Client: What is the target, and where is its site?

Consultant: It is a HEAT repeat domain-containing protein from Methanobacterium, possibly just one domain of it. The site spans several helices and nearby loops, mixing tyrosines with charged and polar side chains.

Client: We start from a 66-residue minibinder, which carries all the mutations.

Target: MQAYLMGESRDPAYIPHLCEAVHDANGNVRRLSASALGKIKNPNGLDALISLLDDDKHQVRQYAAKSLGMIGDVRALPYLLKTSQDPVYYVKDSAQNAIKKIREKLTSKI

Starting binder: ESEAIRKVKKIAKIFVTLAANGMSKKTVFKMFDELIEIVDETLSGKEANKAIDLIDEAQMEVEELN

Co-folded model of the target and the binder:
Amino acid sequence: MQAYLMGESRDPAYIPHLCEAVHDANGNVRRLSASALGKIKNPNGLDALISLLDDDKHQVRQYAAKSLGMIGDVRALPYLLKTSQDPVYYVKDSAQNAIKKIREKLTSKI
Amino acid sequence: ESEAIRKVKKIAKIFVTLAANGMSKKTVFKMFDELIEIVDETLSGKEANKAIDLIDEAQMEVEELN
């Protein structure tokens, strides 16, 4: 089953598989796994996504940041703040949007 | 070369041209993100990988403008 379909299912049973796939040699596999973890929106994918913020491929870093914003867990903030200084504009922009989403989620819980 | 790859090339070239003619990078990168989502939904395997690589190349062309 493709990582895309796993994310569309929103089934957390796929998280262990997706967390293994974030180490794949193929950057598109890593990006798709990051995207799927964000769609599932479960904190169990948090550490895998944080590790991808340092990935060599800018599309992988971008999607990791986007997915961390979708999960909305405050634990991602220090790592996203570092990524908000990324030299690639759309990686930096994705991290800034993720930070905004996490902050908005914190205030809406009140 | 598949018809899907030809379409991705054509669309990506249009996005680079829009950026070169003054459309903001933020808007153009959002358009690239939408194209990537279409590729993820409709293509798989080697074809999807090739499409994503083509989009990556176009994104870097836009990044390097100005």

Consultant: Its second and third helices face the target. All structures and binding effects discussed here are computed predictions rather than measurements.

Client: What about aspartate 40 to lysine? Asp40 forms a salt bridge with target Arg31 and rests against target Tyr4 and Leu32.

Consultant: The design ranks far worse than the start and has no reliable docked position. Lysine probably turns attraction to Arg31 into repulsion.

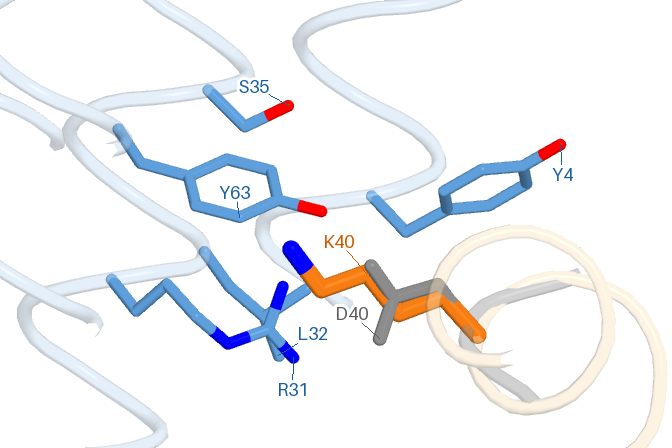
Aspartate 40 to lysine, overlaid on the earlier pose near target Tyr4, Arg31 and Leu32, with the old side chain gray, the new orange and target residues blue. Here and below, any dashes link polar atoms that lie close in one sampled model; the text goes by what most predictions agree on, which may be fewer bonds.

Client: Take lysine 26 to arginine, glutamate 37 to lysine and aspartate 40 to glutamate. Lys26 touches target Tyr89 and pairs with target Asp93, Glu37 hydrogen-bonds to target Tyr63, and Asp40 pairs with target Arg31.

Consultant: Predicted affinity is lower. The placement is too uncertain to read contacts, so no single mutation can be blamed.

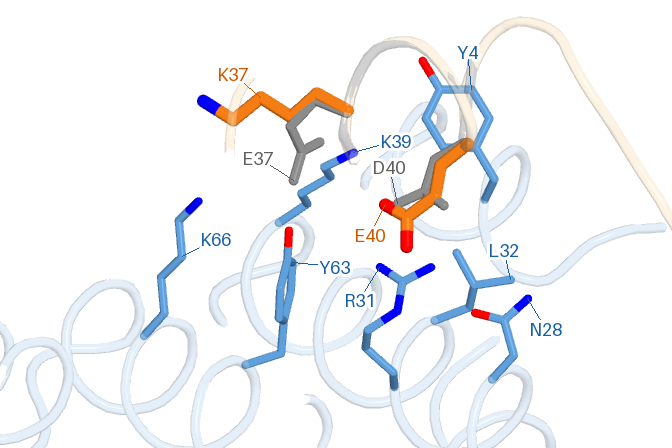
Aspartate 40 to glutamate and glutamate 37 to lysine, overlaid on the earlier pose near target Arg31, Lys39 and Tyr63.

Client: And phenylalanine 29 to glutamate, glutamate 37 to lysine and isoleucine 55 to leucine? Phe29 lies against target Tyr89 and Tyr90, Glu37 bonds to target Tyr63, and Ile55 grazes target Gln59.

Consultant: This is a much poorer predicted binder, again without a dependable pose. A carboxylate between aromatic rings, near target Asp93, may be costly, though it is not tested alone.

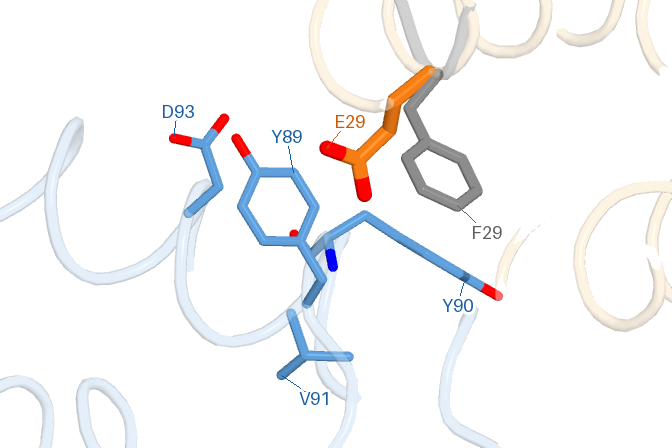
Phenylalanine 29 to glutamate, overlaid on the earlier pose near target Tyr89, Tyr90 and Asp93.

Client: Suppose glutamate 37 to lysine comes with glutamate 41 to aspartate. The old residues meet target Tyr63 and Tyr4, respectively.

Consultant: It ranks about the same, so the start remains the current lead. Lys37 finds no lasting partner, while Asp41 hydrogen-bonds to target Tyr4. This suggests Lys37 alone does not explain the earlier losses.

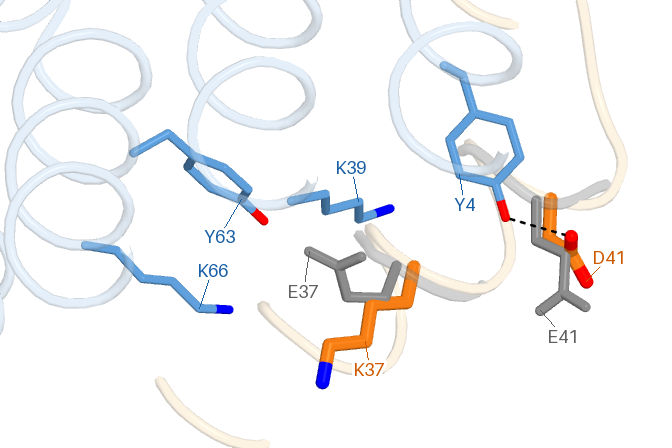
Glutamate 37 to lysine and glutamate 41 to aspartate, with target Tyr4, Lys39 and Tyr63.

Client: How does glutamate 63 to asparagine fare? Glu63 contacts target Val88 and Tyr89, hydrogen-bonding to the latter's backbone.

Consultant: Predicted affinity is higher, making this the current lead. Asn63 keeps the backbone bond and the Val88 contact, and binder Met60 now reaches target Tyr90. A short, neutral amide plausibly makes that bond without the cost of stripping water from a charge.

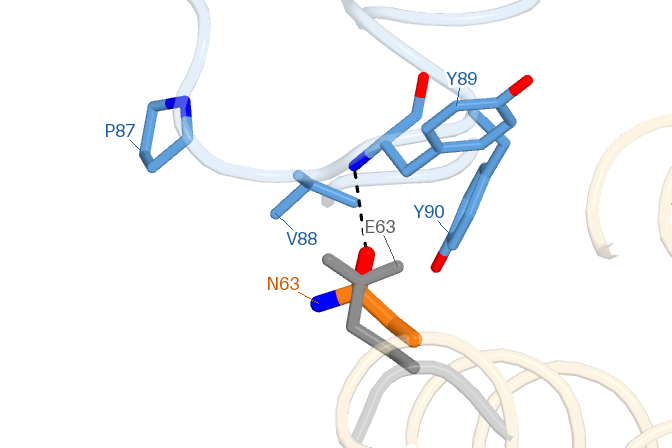
Glutamate 63 to asparagine, with target Val88, Tyr89 and Tyr90.

Client: What of isoleucine 52 to phenylalanine with isoleucine 55 to methionine? Ile52 sits against target Asn28, and Ile55 brushes target Gln59.

Consultant: The pair ranks worse than the current lead. Phe52 spreads across target Gly27, Asn28, Arg31 and Gln59, while Met55 stays marginal. Binder Asp56 trades a hydrogen bond to target Tyr90 for one to His58. The ring may suit this polar patch poorly, despite touching more of it.

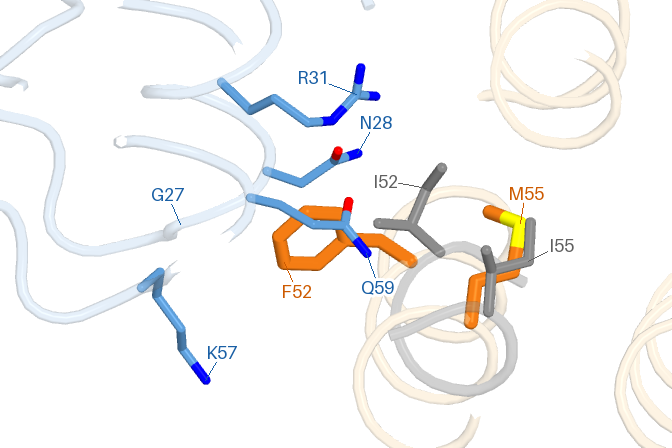
Isoleucine 52 to phenylalanine and isoleucine 55 to methionine, with target Asn28, Arg31 and Gln59.

Client: Consider lysine 26 to glutamine, isoleucine 36 to aspartate and glutamate 41 to glutamine. Lys26 pairs with target Asp93, Ile36 skims target Arg31, Gln59 and Tyr63, and Glu41 leans on target Tyr4.

Consultant: That gives a poorer predicted binder. Gln26 loses the salt bridge, Asp36 hydrogen-bonds to target Tyr63, and Gln41 stays against Tyr4. Partly burying a charge at 36 could cost more than its new bond returns, but the effects are entangled.

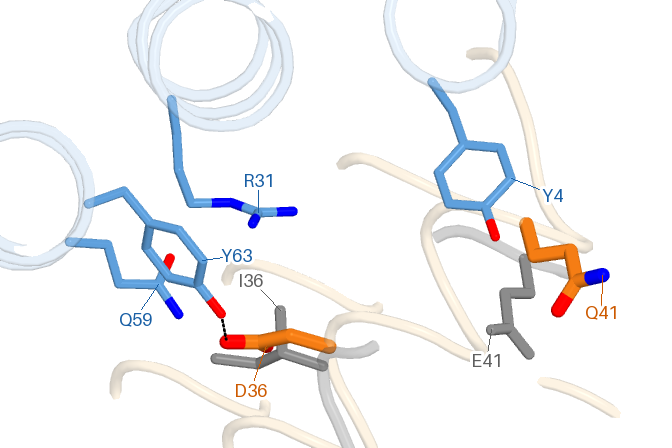
Isoleucine 36 to aspartate and glutamate 41 to glutamine, with target Tyr4, Arg31 and Tyr63.

Client: Now lysine 26 to leucine, aspartate 33 to glutamate and aspartate 40 to proline? The originals bond to target Asp93, Gln62 and Arg31, respectively.

Consultant: Predicted affinity is far lower, and no trustworthy pose emerges. Proline is a likely culprit, since it removes the charge facing Arg31 and tends to break helices, but the others may contribute.

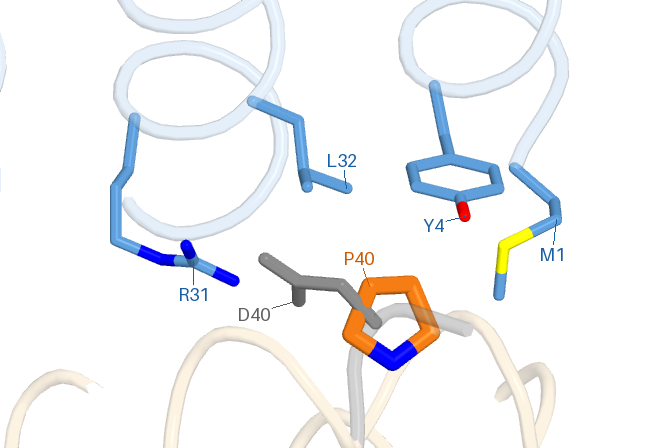
Aspartate 40 to proline, with target Tyr4, Arg31 and Leu32.

Client: What does glutamine 59 to lysine do? Binder Gln59 hydrogen-bonds to the target's own Gln59 and lies along target Tyr90.

Consultant: Predicted affinity is essentially unchanged, and the current lead stays. Lys59 retains the Tyr90 contact and bonds to target Gln62 instead, apparently an even exchange.

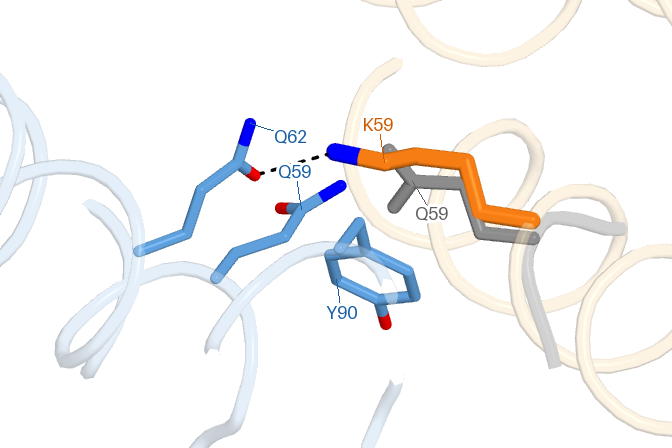
Glutamine 59 to lysine, with target Gln59, Gln62 and Tyr90.

Client: And glutamate 1 to methionine with phenylalanine 29 to alanine? Glu1 has no stable target contact, while Phe29 meets target Tyr89 and Tyr90.

Consultant: This ranks better and becomes the current lead. Binder Met1 stays clear of the target, and Ala29 still touches both tyrosines. The backbones of binder Lys26 and Gln59 gain hydrogen bonds to target Tyr89 and Tyr90, respectively, and binder Phe32 reaches Tyr90, though Asp56 and Met60 lose it. The smaller side chain may let the helices settle closer, but Ala29 is not tested alone.

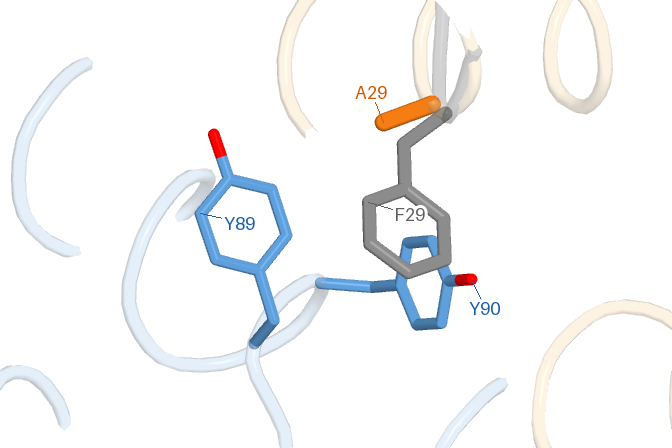
Phenylalanine 29 to alanine, with target Tyr89 and Tyr90.

Client: How about leucine 43 to alanine and asparagine 63 to glutamate? Leu43, in a loop, has no regular target partner; Asn63 meets target Val88 and the Tyr89 backbone.

Consultant: The result is a far poorer predicted binder. Glu63 keeps those contacts and Ala43 adds none, so contacts alone don't explain it. The restored charge probably hurts, and losing leucine may loosen the binder's own core.

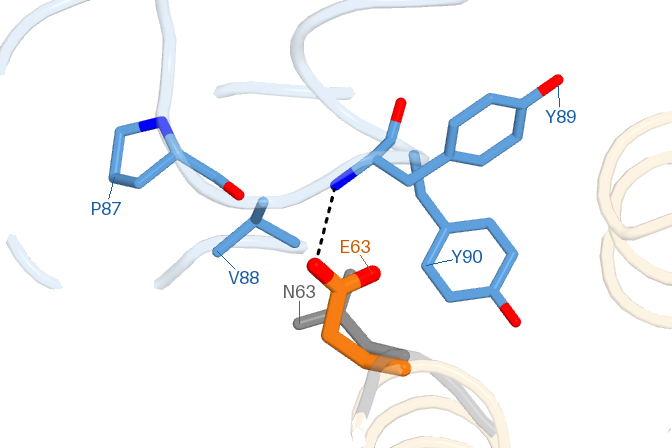
Asparagine 63 to glutamate, with target Pro87, Val88 and Tyr89.

Client: Take alanine 29 to serine, isoleucine 52 to valine and asparagine 63 to glutamate. The old residues touch the target's Tyr89 and Tyr90, its Asn28, and its Val88 and Tyr89 backbone, respectively.

Consultant: It ranks much worse. Val52 and Glu63 keep their partners, but Ser29 touches only Tyr90. Binder Lys26 loses its backbone bond to target Tyr89, and binder Phe32 leaves Tyr90. A hydroxyl may unsettle this aromatic patch, adding to the likely cost of Glu63.

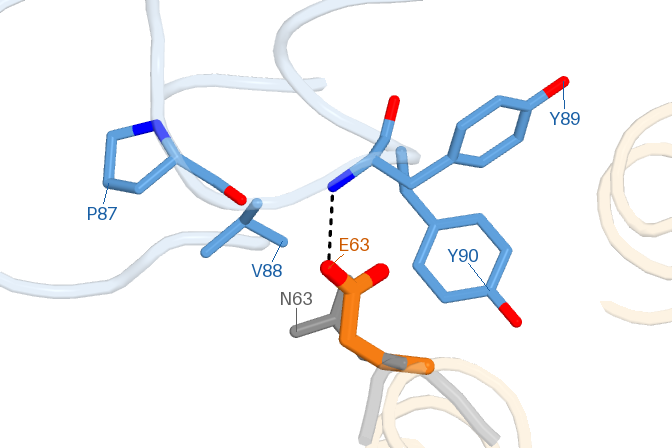
Asparagine 63 to glutamate, with target Val88, Tyr89 and Tyr90.

Client: What about glutamate 34 to lysine, serine 44 to isoleucine and glutamine 59 to lysine? Neither Glu34 nor Ser44 holds a target contact; binder Gln59 bonds to target Gln59 and Tyr90.

Consultant: Predicted affinity is far higher, and all three mutations enter the current lead. Lys34 has no steady partner, Ile44 nestles against target Met1, and Lys59 bonds to target Gln62 while keeping Tyr90. Binder Lys26, Asp33 and Asp56 gain hydrogen bonds to target Asn97, Tyr63 and Gln59, respectively. The new hydrophobic contact may help, especially as Lys59 alone was neutral earlier, but the credit cannot be divided.

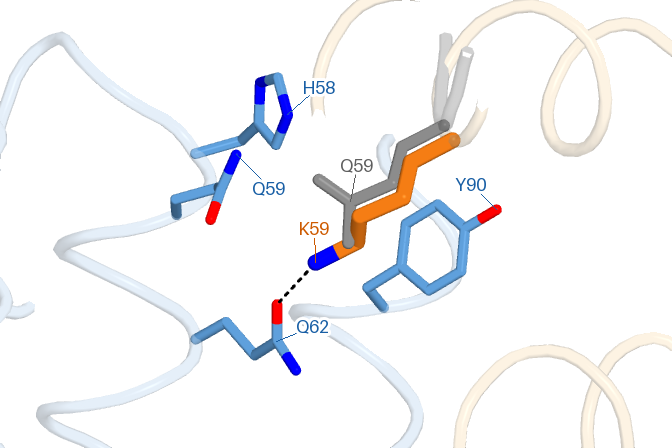
Glutamine 59 to lysine, with target Gln59, Gln62 and Tyr90.

Client: And lysine 26 to glutamate with asparagine 49 to glutamine? Lys26 engages target Asp93, Asn97 and, through its backbone, Tyr89; Asn49 hydrogen-bonds to target Asn28.

Consultant: The design ranks about level with the current lead, which stays. Glu26 keeps only the backbone bond, and Gln49 switches to target Asn26. The Asp93 salt bridge seems dispensable, unless Gln49 compensates.

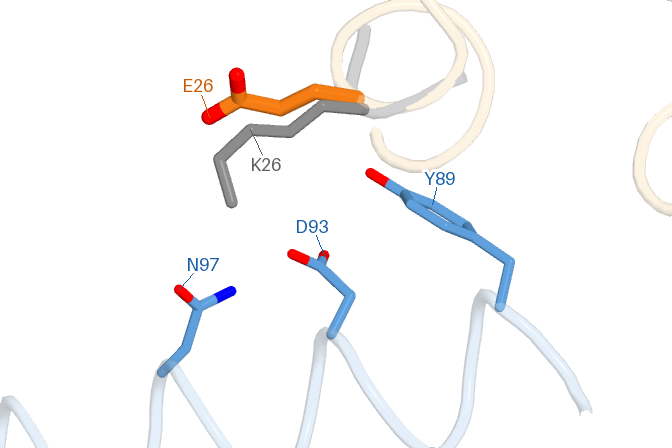
Lysine 26 to glutamate, with target Tyr89, Asp93 and Asn97.

Client: What happens with aspartate 40 to threonine? Asp40 still pairs with target Arg31 beside Tyr4 and Leu32.

Consultant: Predicted affinity is lower. Thr40 retains only Tyr4. This single mutation supports the inference that a short, acidic side chain suits the spot beside Arg31.

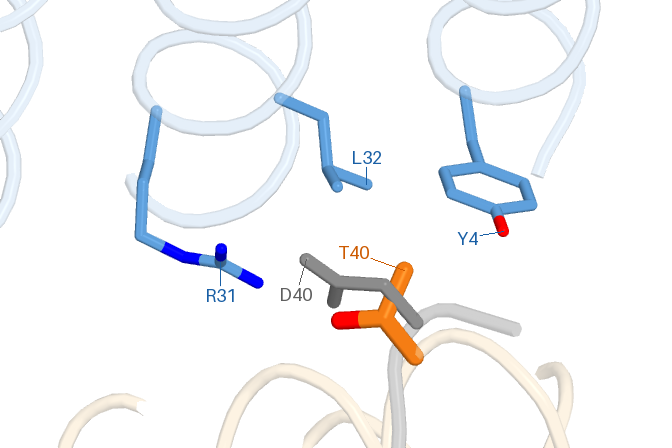
Aspartate 40 to threonine, with target Tyr4, Arg31 and Leu32.

Client: Consider lysine 26 to glycine, isoleucine 44 to leucine and lysine 59 to valine. Lys26 bonds to target Tyr89, Asp93 and Asn97, Ile44 touches target Met1, and Lys59 bonds to target Gln62 and Tyr90.

Consultant: This ranks far worse. Gly26 keeps just its backbone bond, and Leu44 still meets Met1. Val59 touches Tyr90 but loses its hydrogen bonds, while binder Asp56 releases target Gln59. Those losses may matter, and glycine and valine both favor helices less than lysine does.

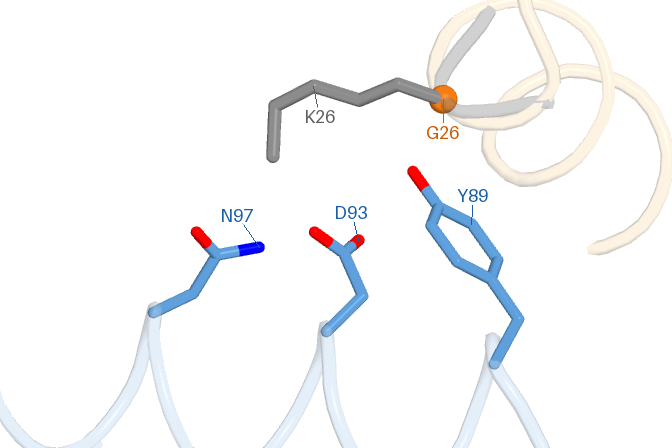
Lysine 26 to glycine, with target Tyr89, Asp93 and Asn97.

Client: Which design is best overall?

Consultant: The one carrying Met1, Ala29, Lys34, Ile44, Lys59 and Asn63. It ranks far better than the start, with a confidently modelled interface.

Final binder: MSEAIRKVKKIAKIFVTLAANGMSKKTVAKMFDKLIEIVDETLIGKEANKAIDLIDEAKMEVNELN

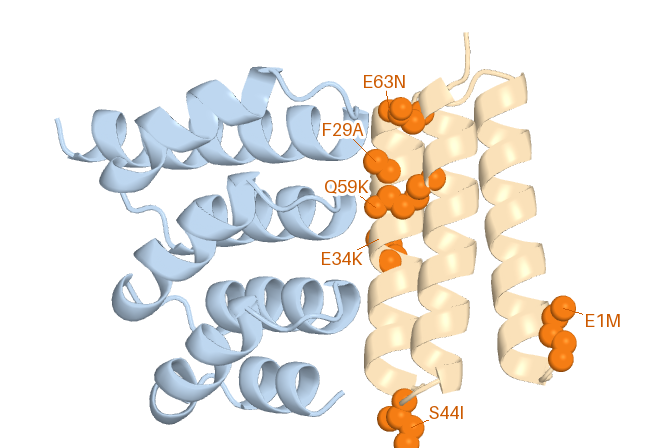
The final complex, with the target pale blue, the binder pale orange and side chains that differ from the start as orange spheres.

Client: So what does this target want from a binder?

Consultant: The predictions most clearly favor Asp40 facing target Arg31, and neutral Asn63 at the backbone of target Tyr89. With less certainty, because these mutations arrive in groups, they favor small, nonpolar Ala29 against target Tyr90, hydrophobic Ile44 on target Met1, and a long, polar residue at 59 lying along Tyr90. Binder Asp33 and Asp56 supply hydrogen bonds to the target's Gln62 and Tyr63, and its His58 and Gln59, respectively. Positions 26, 37 and 41 appear more tolerant.

The predictions argue against lysine or threonine at 40 and glutamate at 63. More tentatively, they disfavor polar side chains at 29, a charge at 36, an aromatic ring at 52, and proline or glycine in the contacting helices.